Researcher: The target is a LysR family transcriptional regulator from the Pseudomonas syringae group, possibly just one domain: MAMDRLKAMANFVRIVDSGSLSAAADITGQSVASLVRSLAALESHLGVRLLNRSTRRMALTDEGEEYLHWSRRMLADFDDMEHRLDGRDGVVLTVA

The starting binder is a nanobody: QVQLVESGGGLVQPGGSLRLSCAASGSISNMLLIGWYRQAPGEQRESVASMLPDGSTHYADSVKGRFTISRDNAKNTVALQMNSLKPEDTAVYYCHAIVNEPRGPVDYWGQGTQVTVSS

Predicted structure:
């Protein structure tokens, strides 16, 4: 469940960054149907629309812009955490 | 609830053409994707062509340049024009749709139409 949401969040960011579902599918190696399903399931879970897909250009909703901002931050934090566990950026804290 | 009904299958010689049609009815206002899958005997079902609401399309590599998906919004139909048919294209062809329903996305399938390419 948590892992499925992380994947859906990453898929959403990729769709936005690529500019289309087809482009995201090509980059990720996922089918277009898989990405369509992933995005729709995410929106259903959140109870909001993140993207408007009725025109040639995808446009973020207000909720979509907010979710994108936090999704990028969360994914970056996960990457930072894994890098710190590699032991290369350790910090020694002294508590008095 | 959505119904998908295929038509246009049949027997054709190699190099020939067929046009499949899929009529969609029911609660189709929230359709996220419509397209075609095929399944040959003993094989897994594979995507052939798909179309998004913005009209963009995606094709399997094995059919690119030979097959064309198109949509008639006035009749709520989608068609697959199949040119330069080969024996390898012999399969049952299924109409497929993903519809956004209140509890999330739902896949719908037609009953299938047989396409046979033989000399």
């Amino acid at each position: 469940m948590a892992m499925d949401r992380l994947k859906a969040m990453a898929n959403f960011v990729r769709i936005v960054d690529s500019g289309s579902l087809s482009a995201a599918a090509d980059i990720t190696g996922q089918s277009v149907a898989s990405l369509v399903r992933s995005l729709a399931a995410l929106e259903s879970h959140l109870g909001v629309r993140l993207l408007n897909r009725s025109t040639r250009r995808m446009a973020l909703t207000d909720e979509g812009e907010e979710y994108l901002h936090w999704s990028r931050r969360m994914l970056a934090d996960f990457d930072d955490m894994e890098h710190r566990l590699d032991g290369r950026d350790g910090v020694v804290l002294t508590v008095a | 609830q959505v119904q998908l009904v295929e038509s246009g299958g049949g027997l054709v010689q190699p190099g020939g053409s067929l046009r499949l049609s899929c009529a969609a009815s029911g609660s189709i206002s929230n359709m996220l994707l419509i397209g075609w899958y095929r399944q040959a005997p003993g094989e897994q079902r594979e995507s052939v062509a798909s179309m998004l609401p913005d009209g963009s399309t995606h094709y399997a590599d094995s059919v690119k340049g030979r097959f064309t998906i198109s949509r008639d919004n006035a009749k709520n139909t989608v068609a697959l024009q199949m040119n330069s048919l080969k024996p390898e294209d012999t399969a049952v062809y299924y109409c497929h749709a993903i519809v956004n329903e209140p509890r999330g996305p739902v896949d719908y399938w037609g009953q299938g139409t047989q396409v046979t390419v033989s000399s």

How does it sit?

Modeller: Every structure and outcome here is computed, not measured in an assay. Numbering runs sequentially along each chain, without an antibody scheme. The binder's Leu32 and Leu33 in CDR1 and Ile98 in CDR3 cover a target helix around Val36. In CDR2, Leu52 and His58 meet target Val32. Further along CDR3, Pro105 rests on the same helix, Gly104's backbone hydrogen-bonds to target Ser44, and Asp107 forms a salt bridge with target Arg37.

Researcher: Take Leu52 to Tyr and Thr57 to Asn. Leu52 lies against target Leu21 and Val32; Thr57 grazes target Ser22. Is this a predicted improvement or regression?

Modeller: A large regression. The binder has no reliable placement. Tyrosine may be too bulky for that hydrophobic patch, though the two mutations aren't separated.

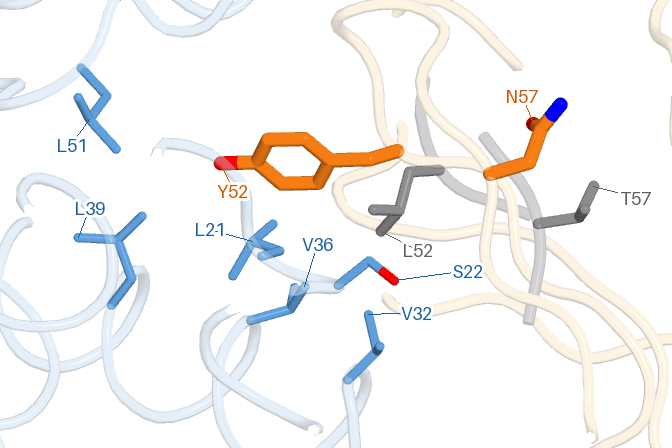
Leu52 to Tyr and Thr57 to Asn near target Leu21, Ser22 and Val32, with old side chains gray, new ones orange and target residues blue. These views use one predicted model apiece and draw its polar contacts as dashes; the discussion ignores those that don't recur across predictions.

Researcher: Do Leu32 to Tyr, Pro53 to Ala and Arg103 to Tyr make a better or worse predicted binder? The old residues touch target Val36, Arg53 and Ser44 respectively, the last two lightly.

Modeller: Much worse. The pose is uncertain, so contacts can't identify the cause.

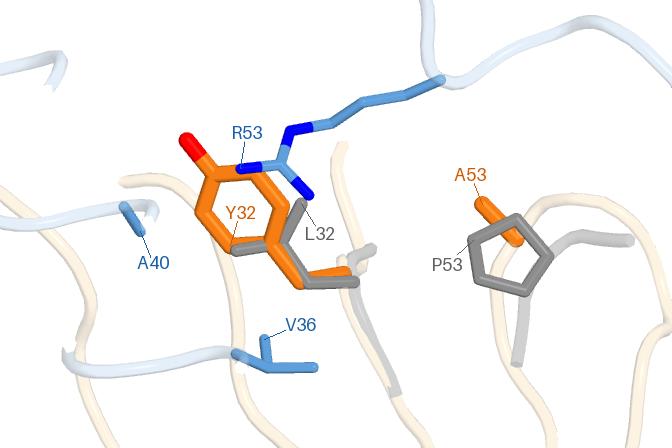
Leu32 to Tyr and Pro53 to Ala beside target Val36, Ala40 and Arg53.

Researcher: Are Asp54 to Tyr, Arg103 to His and Gly104 to Gln a predicted upgrade? Asp54 meets target Thr55; the others adjoin target Ser44.

Modeller: No, a steep downgrade. Tyr54 spreads over target Arg53 through Arg56, hydrogen-bonding to Ser54's backbone. The bond to target Ser44 passes from position 104 to His103's backbone. Losing glycine's flexibility might strain CDR3.

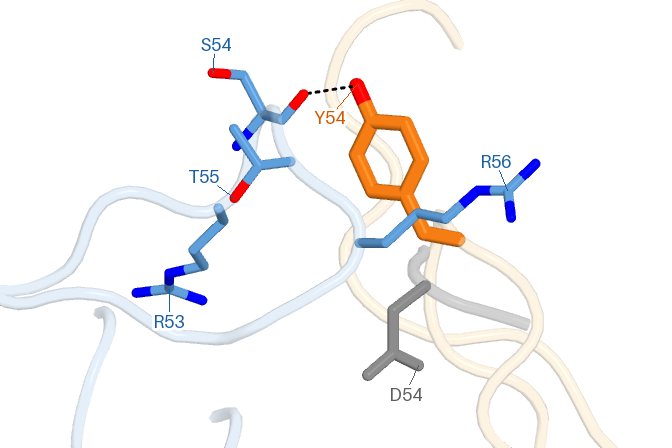
Asp54 to Tyr beside target Arg53, Ser54, Thr55 and Arg56.

Researcher: Choose a label for Leu52 to Ala with Asp54 to Glu: beneficial, detrimental or neutral. The originals contact target Leu21 and Val32, and Thr55, respectively.

Modeller: Detrimental, as modelled. Ala52 loses target Val32 and hardly reaches Leu21, while Glu54 only skims target Arg53 through Met58. New contacts with target Ser22 apparently can't replace the hydrophobic packing.

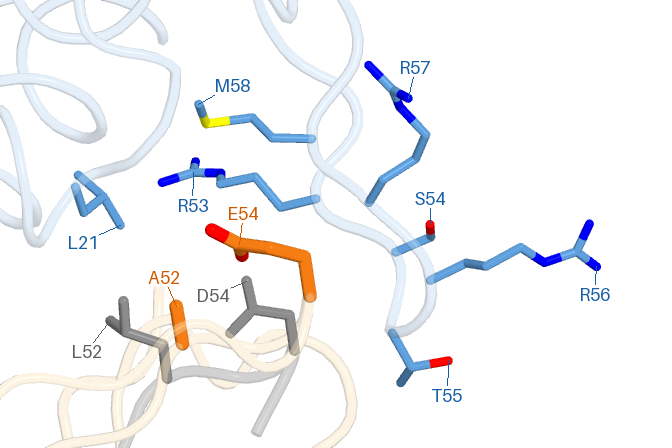
Leu52 to Ala and Asp54 to Glu near target Leu21 and Arg53 through Met58.

Researcher: True or false: Leu33 to Phe, Leu52 to Phe and Ser56 to Asp cost predicted binding. Leu33 covers target Val32, Ala33 and Val36, Leu52 shares Val32, and Ser56 brushes target Ser22.

Modeller: True, a great deal. No dependable pose emerges. Two aromatic rings may crowd a surface that accommodates leucines.

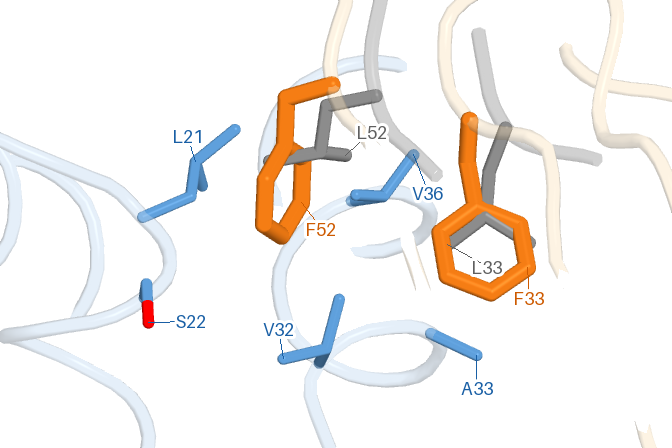
Leu33 to Phe and Leu52 to Phe around target Leu21, Val32 and Val36.

Researcher: Improvement or regression for Leu52 to Ile, Asn100 to Arg and Pro105 to Phe? Leu52 meets target Leu21 and Val32, Asn100 grazes target Ala40, and Pro105 covers target Arg37, Ala40 and Ala41.

Modeller: A large predicted regression, with the placement unresolved. Isoleucine branches nearer the backbone and phenylalanine removes proline's constraint; either could spoil the fit.

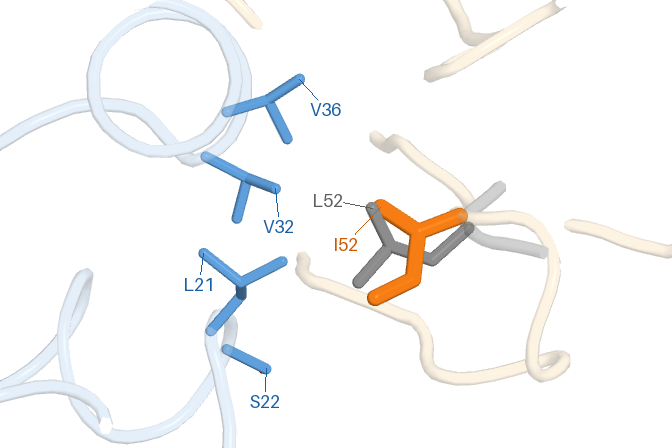
Leu52 to Ile near target Leu21, Ser22, Val32 and Val36.

Researcher: Better or worse with Pro53 to Glu, Arg103 to Glu and Pro105 to Leu? The first two skim target Arg53 and Ser44; Pro105 sits on the helix.

Modeller: Far worse in prediction. Glu53 gains a salt bridge with target Arg53, but Glu103 has no lasting contact, Leu105 misses target Ala41, and Ile98 leaves target Val36. A poorer fit along the helix probably outweighs the charge pair.

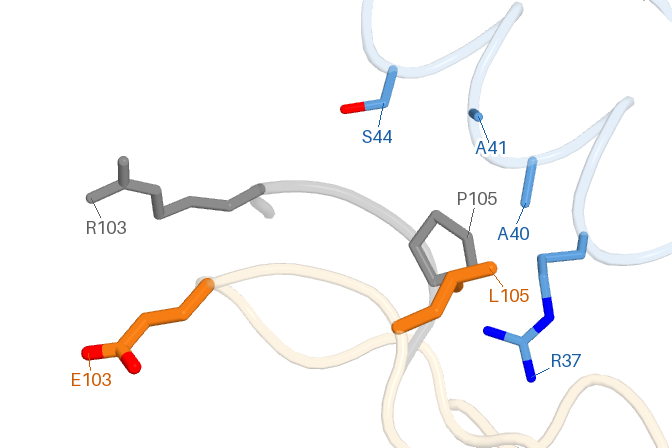
Pro105 to Leu and Arg103 to Glu near target Arg37, Ala40, Ala41 and Ser44.

Researcher: Is Leu33 to Met with Asp107 to Asn an upgrade? Leu33 covers target Val32, Ala33 and Val36; Asp107 pairs with target Arg37.

Modeller: No, a predicted downgrade. Met33 keeps those partners, while neutral Asn107 reduces the salt bridge to a hydrogen bond. The missing charge is the likelier cause.

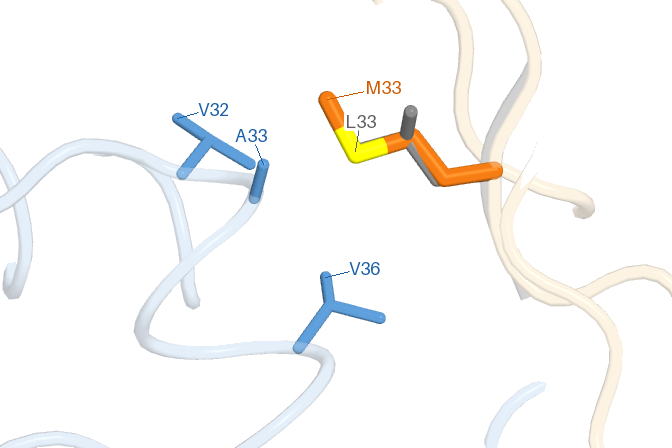
Leu33 to Met against target Val32, Ala33 and Val36.

Researcher: Which label fits Leu33 to Glu, Leu52 to Arg and Asp107 to Glu? The leucines flank target Val32, and Asp107 bridges to target Arg37.

Modeller: Strongly detrimental in prediction, with no trustworthy pose. Burying charges against a hydrophobic surface is probably costly.

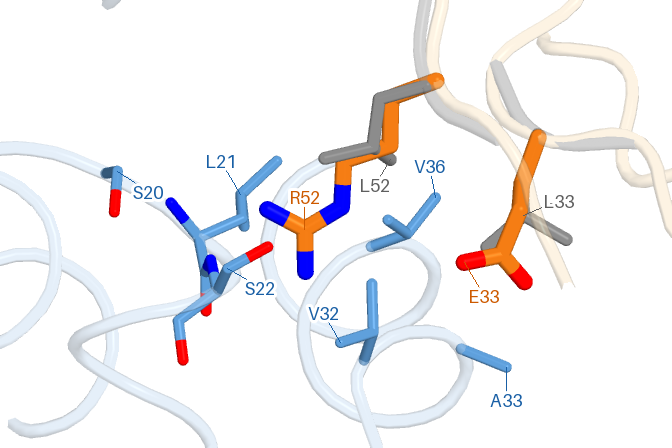
Leu33 to Glu and Leu52 to Arg near target Leu21, Val32 and Val36, with the variant laid onto the earlier pose.

Researcher: True or false: Leu33 to Ile with Asp54 to Tyr loses predicted binding. Leu33 spans target Val32, Ala33 and Val36; Asp54 meets target Thr55.

Modeller: True. Tyr54 reaches target Leu21, Leu39, Leu51, Asn52 and Met58, but Ile33 loses target Val32, and Ile98 and Pro105 give up some helix contact. The ring may be accommodated at the helix's expense.

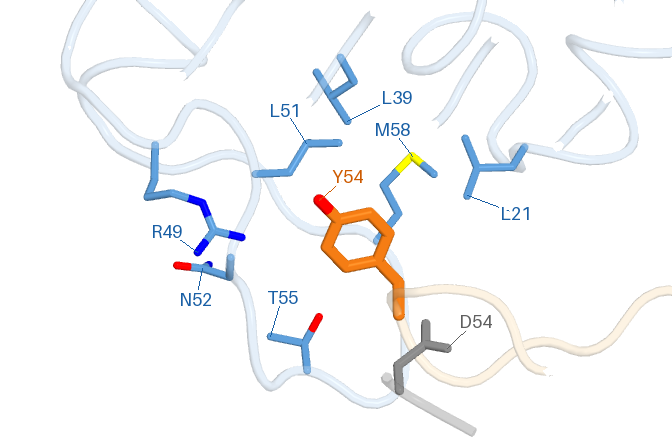
Asp54 to Tyr near target Leu21, Leu39, Leu51, Asn52 and Met58, with the old binder laid onto the new pose.

Researcher: Are Pro53 to Gln and Arg103 to Gly an improvement or a regression? The originals just reach target Arg53 and Ser44, respectively.

Modeller: A predicted improvement, and both carry forward as the running best. The contacts stay slight and don't explain it. Both mutations allow more backbone freedom, which might help the loops settle.

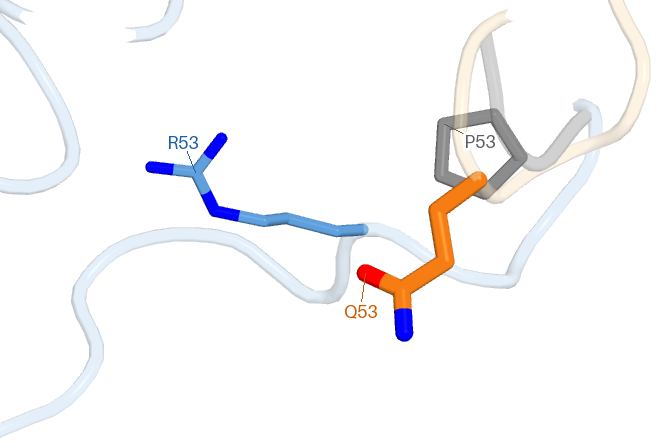
Pro53 to Gln beside target Arg53.

Researcher: Better or worse with Asp54 to Leu, Ser56 to Gly and Asn100 to Arg? Asp54 now skims target Arg53 through Arg56, Ser56 has no stable partner, and Asn100 grazes target Ala40.

Modeller: Predicted to be worse. Leu54 lies on target Arg53, Ser54 and Thr55, and Gly56 stays free. Arg100 forms a salt bridge with target Glu43 but approaches target Arg49 and Arg53, so its electrostatics look mixed.

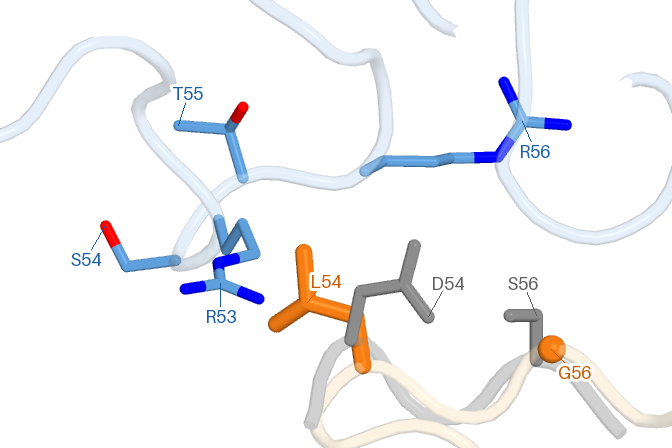
Asp54 to Leu and Ser56 to Gly beside target Arg53 through Arg56.

Researcher: Are Leu32 to Pro, Leu33 to Ile and Asp54 to Tyr an upgrade? Leu32 now touches target Val36 and Arg53, Leu33 covers the helix, and Asp54 skims target Arg53 through Arg56.

Modeller: No, a large predicted downgrade. Pro32 only brushes the helix and Ile33 again misses target Val32. Tyr54's contacts with target Leu39 and Leu51 through Arg53 apparently don't compensate.

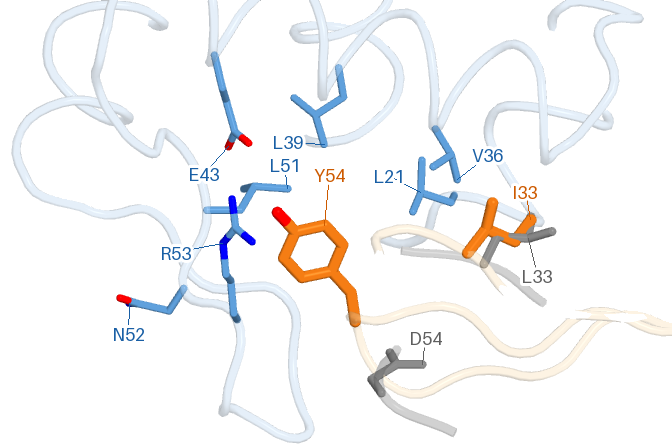
Asp54 to Tyr and Leu33 to Ile near target Val36, Leu39 and Leu51 through Arg53.

Researcher: What label for just Asp54 to Leu and Asn100 to Arg, replacing light contacts around target Thr55 and Ala40?

Modeller: Detrimental in prediction, so the earlier loss doesn't require Gly56. Arg100 makes the same contacts, Leu54 meets target Arg53 and Thr55, and Leu32 loses target Arg53. That polar stretch may be a poor setting for leucine.

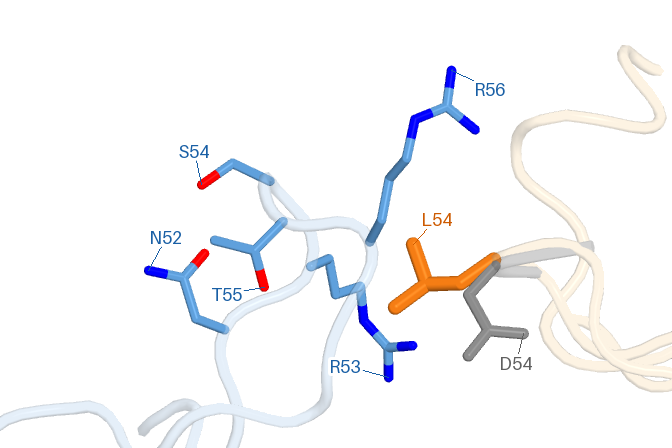
Asp54 to Leu beside target Asn52 through Arg56.

Researcher: True or false: Thr57 to Asn with Asn100 to Arg costs predicted binding. The originals graze target Ser22 and Ala40.

Modeller: False; it gains, and both join the running best. Asn57 remains peripheral, while Arg100 again pairs with target Glu43 and lies against Arg49. The bridge plausibly helps despite nearby positive charges, although Asn57 may contribute. That casts suspicion on Leu54 in the previous design.

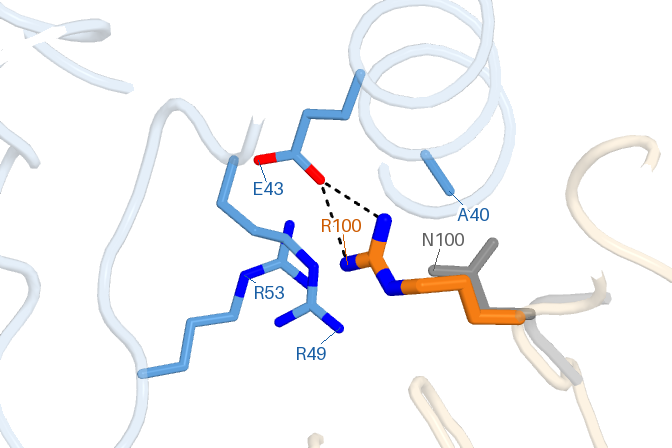
Asn100 to Arg among target Ala40, Glu43, Arg49 and Arg53.

Researcher: Improvement or regression for Met31 to Phe, Leu32 to Pro and Asp54 to Leu? Met31 has no steady partner, Leu32 rests on target Val36, and Asp54 brushes target Arg53, Thr55 and Arg56.

Modeller: A predicted improvement; all three enter the running best. Leu54 now nestles against target Leu51, Asn52, Arg53 and Met58, a more hydrophobic setting on the strands. Gln53 gains a backbone hydrogen bond to target Arg53, which is no longer close to Arg100. Phe31 stays free, Pro32 only brushes target Val36, and Leu33 loses target Val32. Pro32 and Leu54 each appear in losing designs, so the benefit seems to depend on the combination.

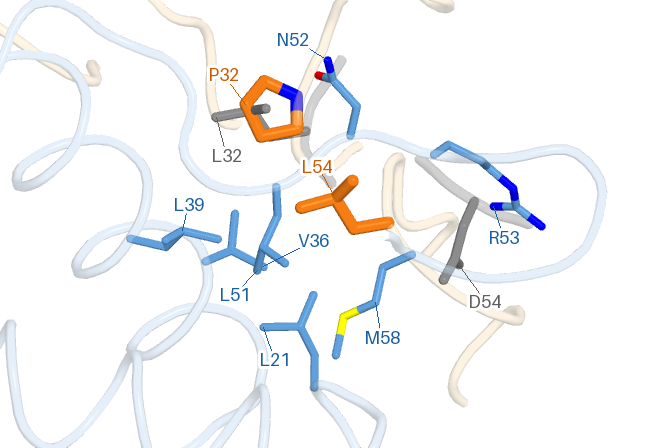
Asp54 to Leu and Leu32 to Pro near target Val36, Leu51, Asn52, Arg53 and Met58.

Researcher: Do Gln53 to Leu and Leu54 to Met, replacing those strand contacts, make a better or worse binder?

Modeller: A much worse one, by prediction. Leu53 touches target Arg53 without the hydrogen bond, Met54 keeps only target Leu51 and Asn52, and Gly104 loses its bond to target Ser44. The disturbance seems to spread beyond CDR2.

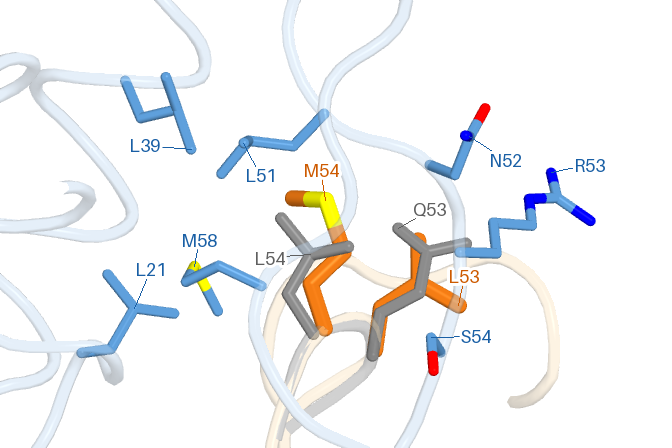
Gln53 to Leu and Leu54 to Met near target Leu51, Asn52, Arg53 and Met58.

Researcher: Is Asn57 to Thr with Val106 to Glu an upgrade? Neither currently touches the target consistently.

Modeller: No, a large predicted downgrade. Neither replacement makes steady contact, yet the backbone bonds from Gln53 and Gly104 disappear, and Leu54 loses target Leu51. An indirect effect on loop shape is plausible.

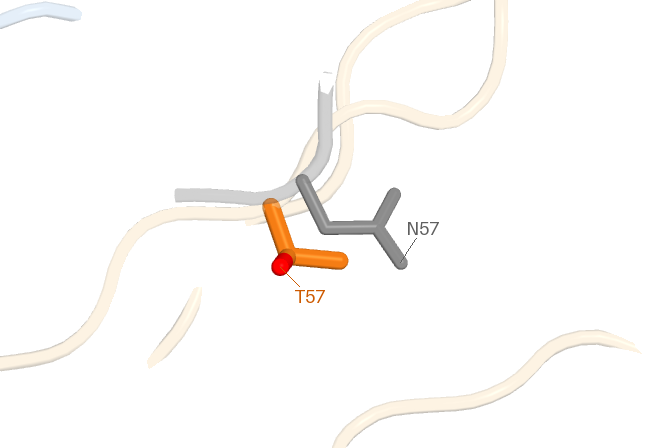
Asn57 to Thr, with no target residue close enough to draw.

Researcher: Choose a label for Gln53 to Trp, Gly55 to Tyr and Ile98 to Asn. Gln53 bonds to target Arg53, Gly55 grazes it, and Ile98 covers target Ala33, Val36 and Arg37.

Modeller: Strongly detrimental in prediction, without a credible pose. Large rings may crowd CDR2, and asparagine removes a hydrophobic contact with the helix.

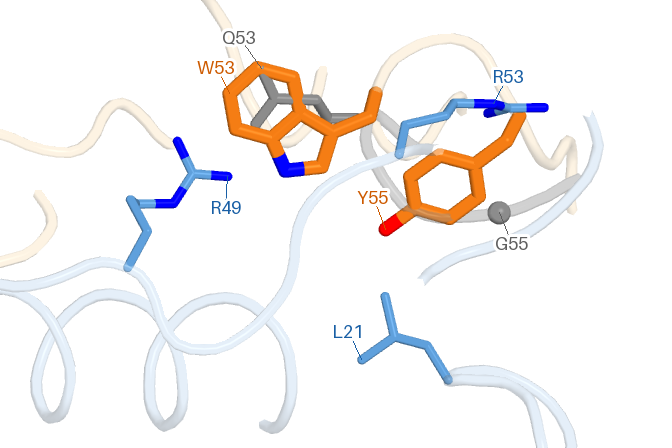
Gln53 to Trp and Gly55 to Tyr near target Leu21, Arg49 and Arg53, with the variant laid onto the earlier pose.

Researcher: Which design is best overall?

Modeller: The one carrying Phe31, Pro32, Gln53, Leu54, Asn57, Arg100 and Gly103. It has a confidently modelled interface and far better predicted binding than the start: QVQLVESGGGLVQPGGSLRLSCAASGSISNFPLIGWYRQAPGEQRESVASMLQLGSNHYADSVKGRFTISRDNAKNTVALQMNSLKPEDTAVYYCHAIVREPGGPVDYWGQGTQVTVSS

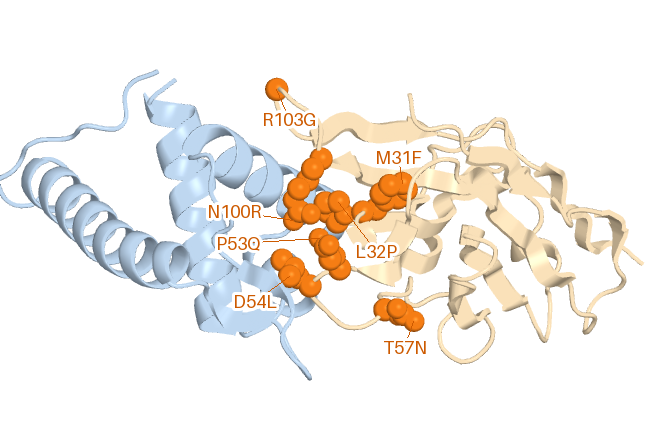
The final complex, with the target pale blue, the binder pale orange and side chains that differ from the start as orange spheres.

Researcher: What does this target want from a binder?

Modeller: The predictions favor an aliphatic core: Leu33 and Ile98 over target Ala33 and Val36, and Leu52 against target Leu21 and Val32, with His58 alongside. Compact Pro105 suits target Ala40 and Ala41. Around that core, they favor a negative Asp107 facing target Arg37, a positive Arg100 facing target Glu43, and backbone hydrogen bonds from Gly104 to target Ser44 and from Leu52 and Gln53 to target Arg53. Leu54 is favored where it can reach target Leu51 and Met58, as it does with Phe31 and Pro32 present.

They argue against aromatic or charged replacements in the core, tyrosine at 54, neutralizing Asp107, and buying new contacts at the helix's expense. Every design replacing Leu52 fares worse. Since the mutations always come in groups, these preferences for individual positions remain inferences.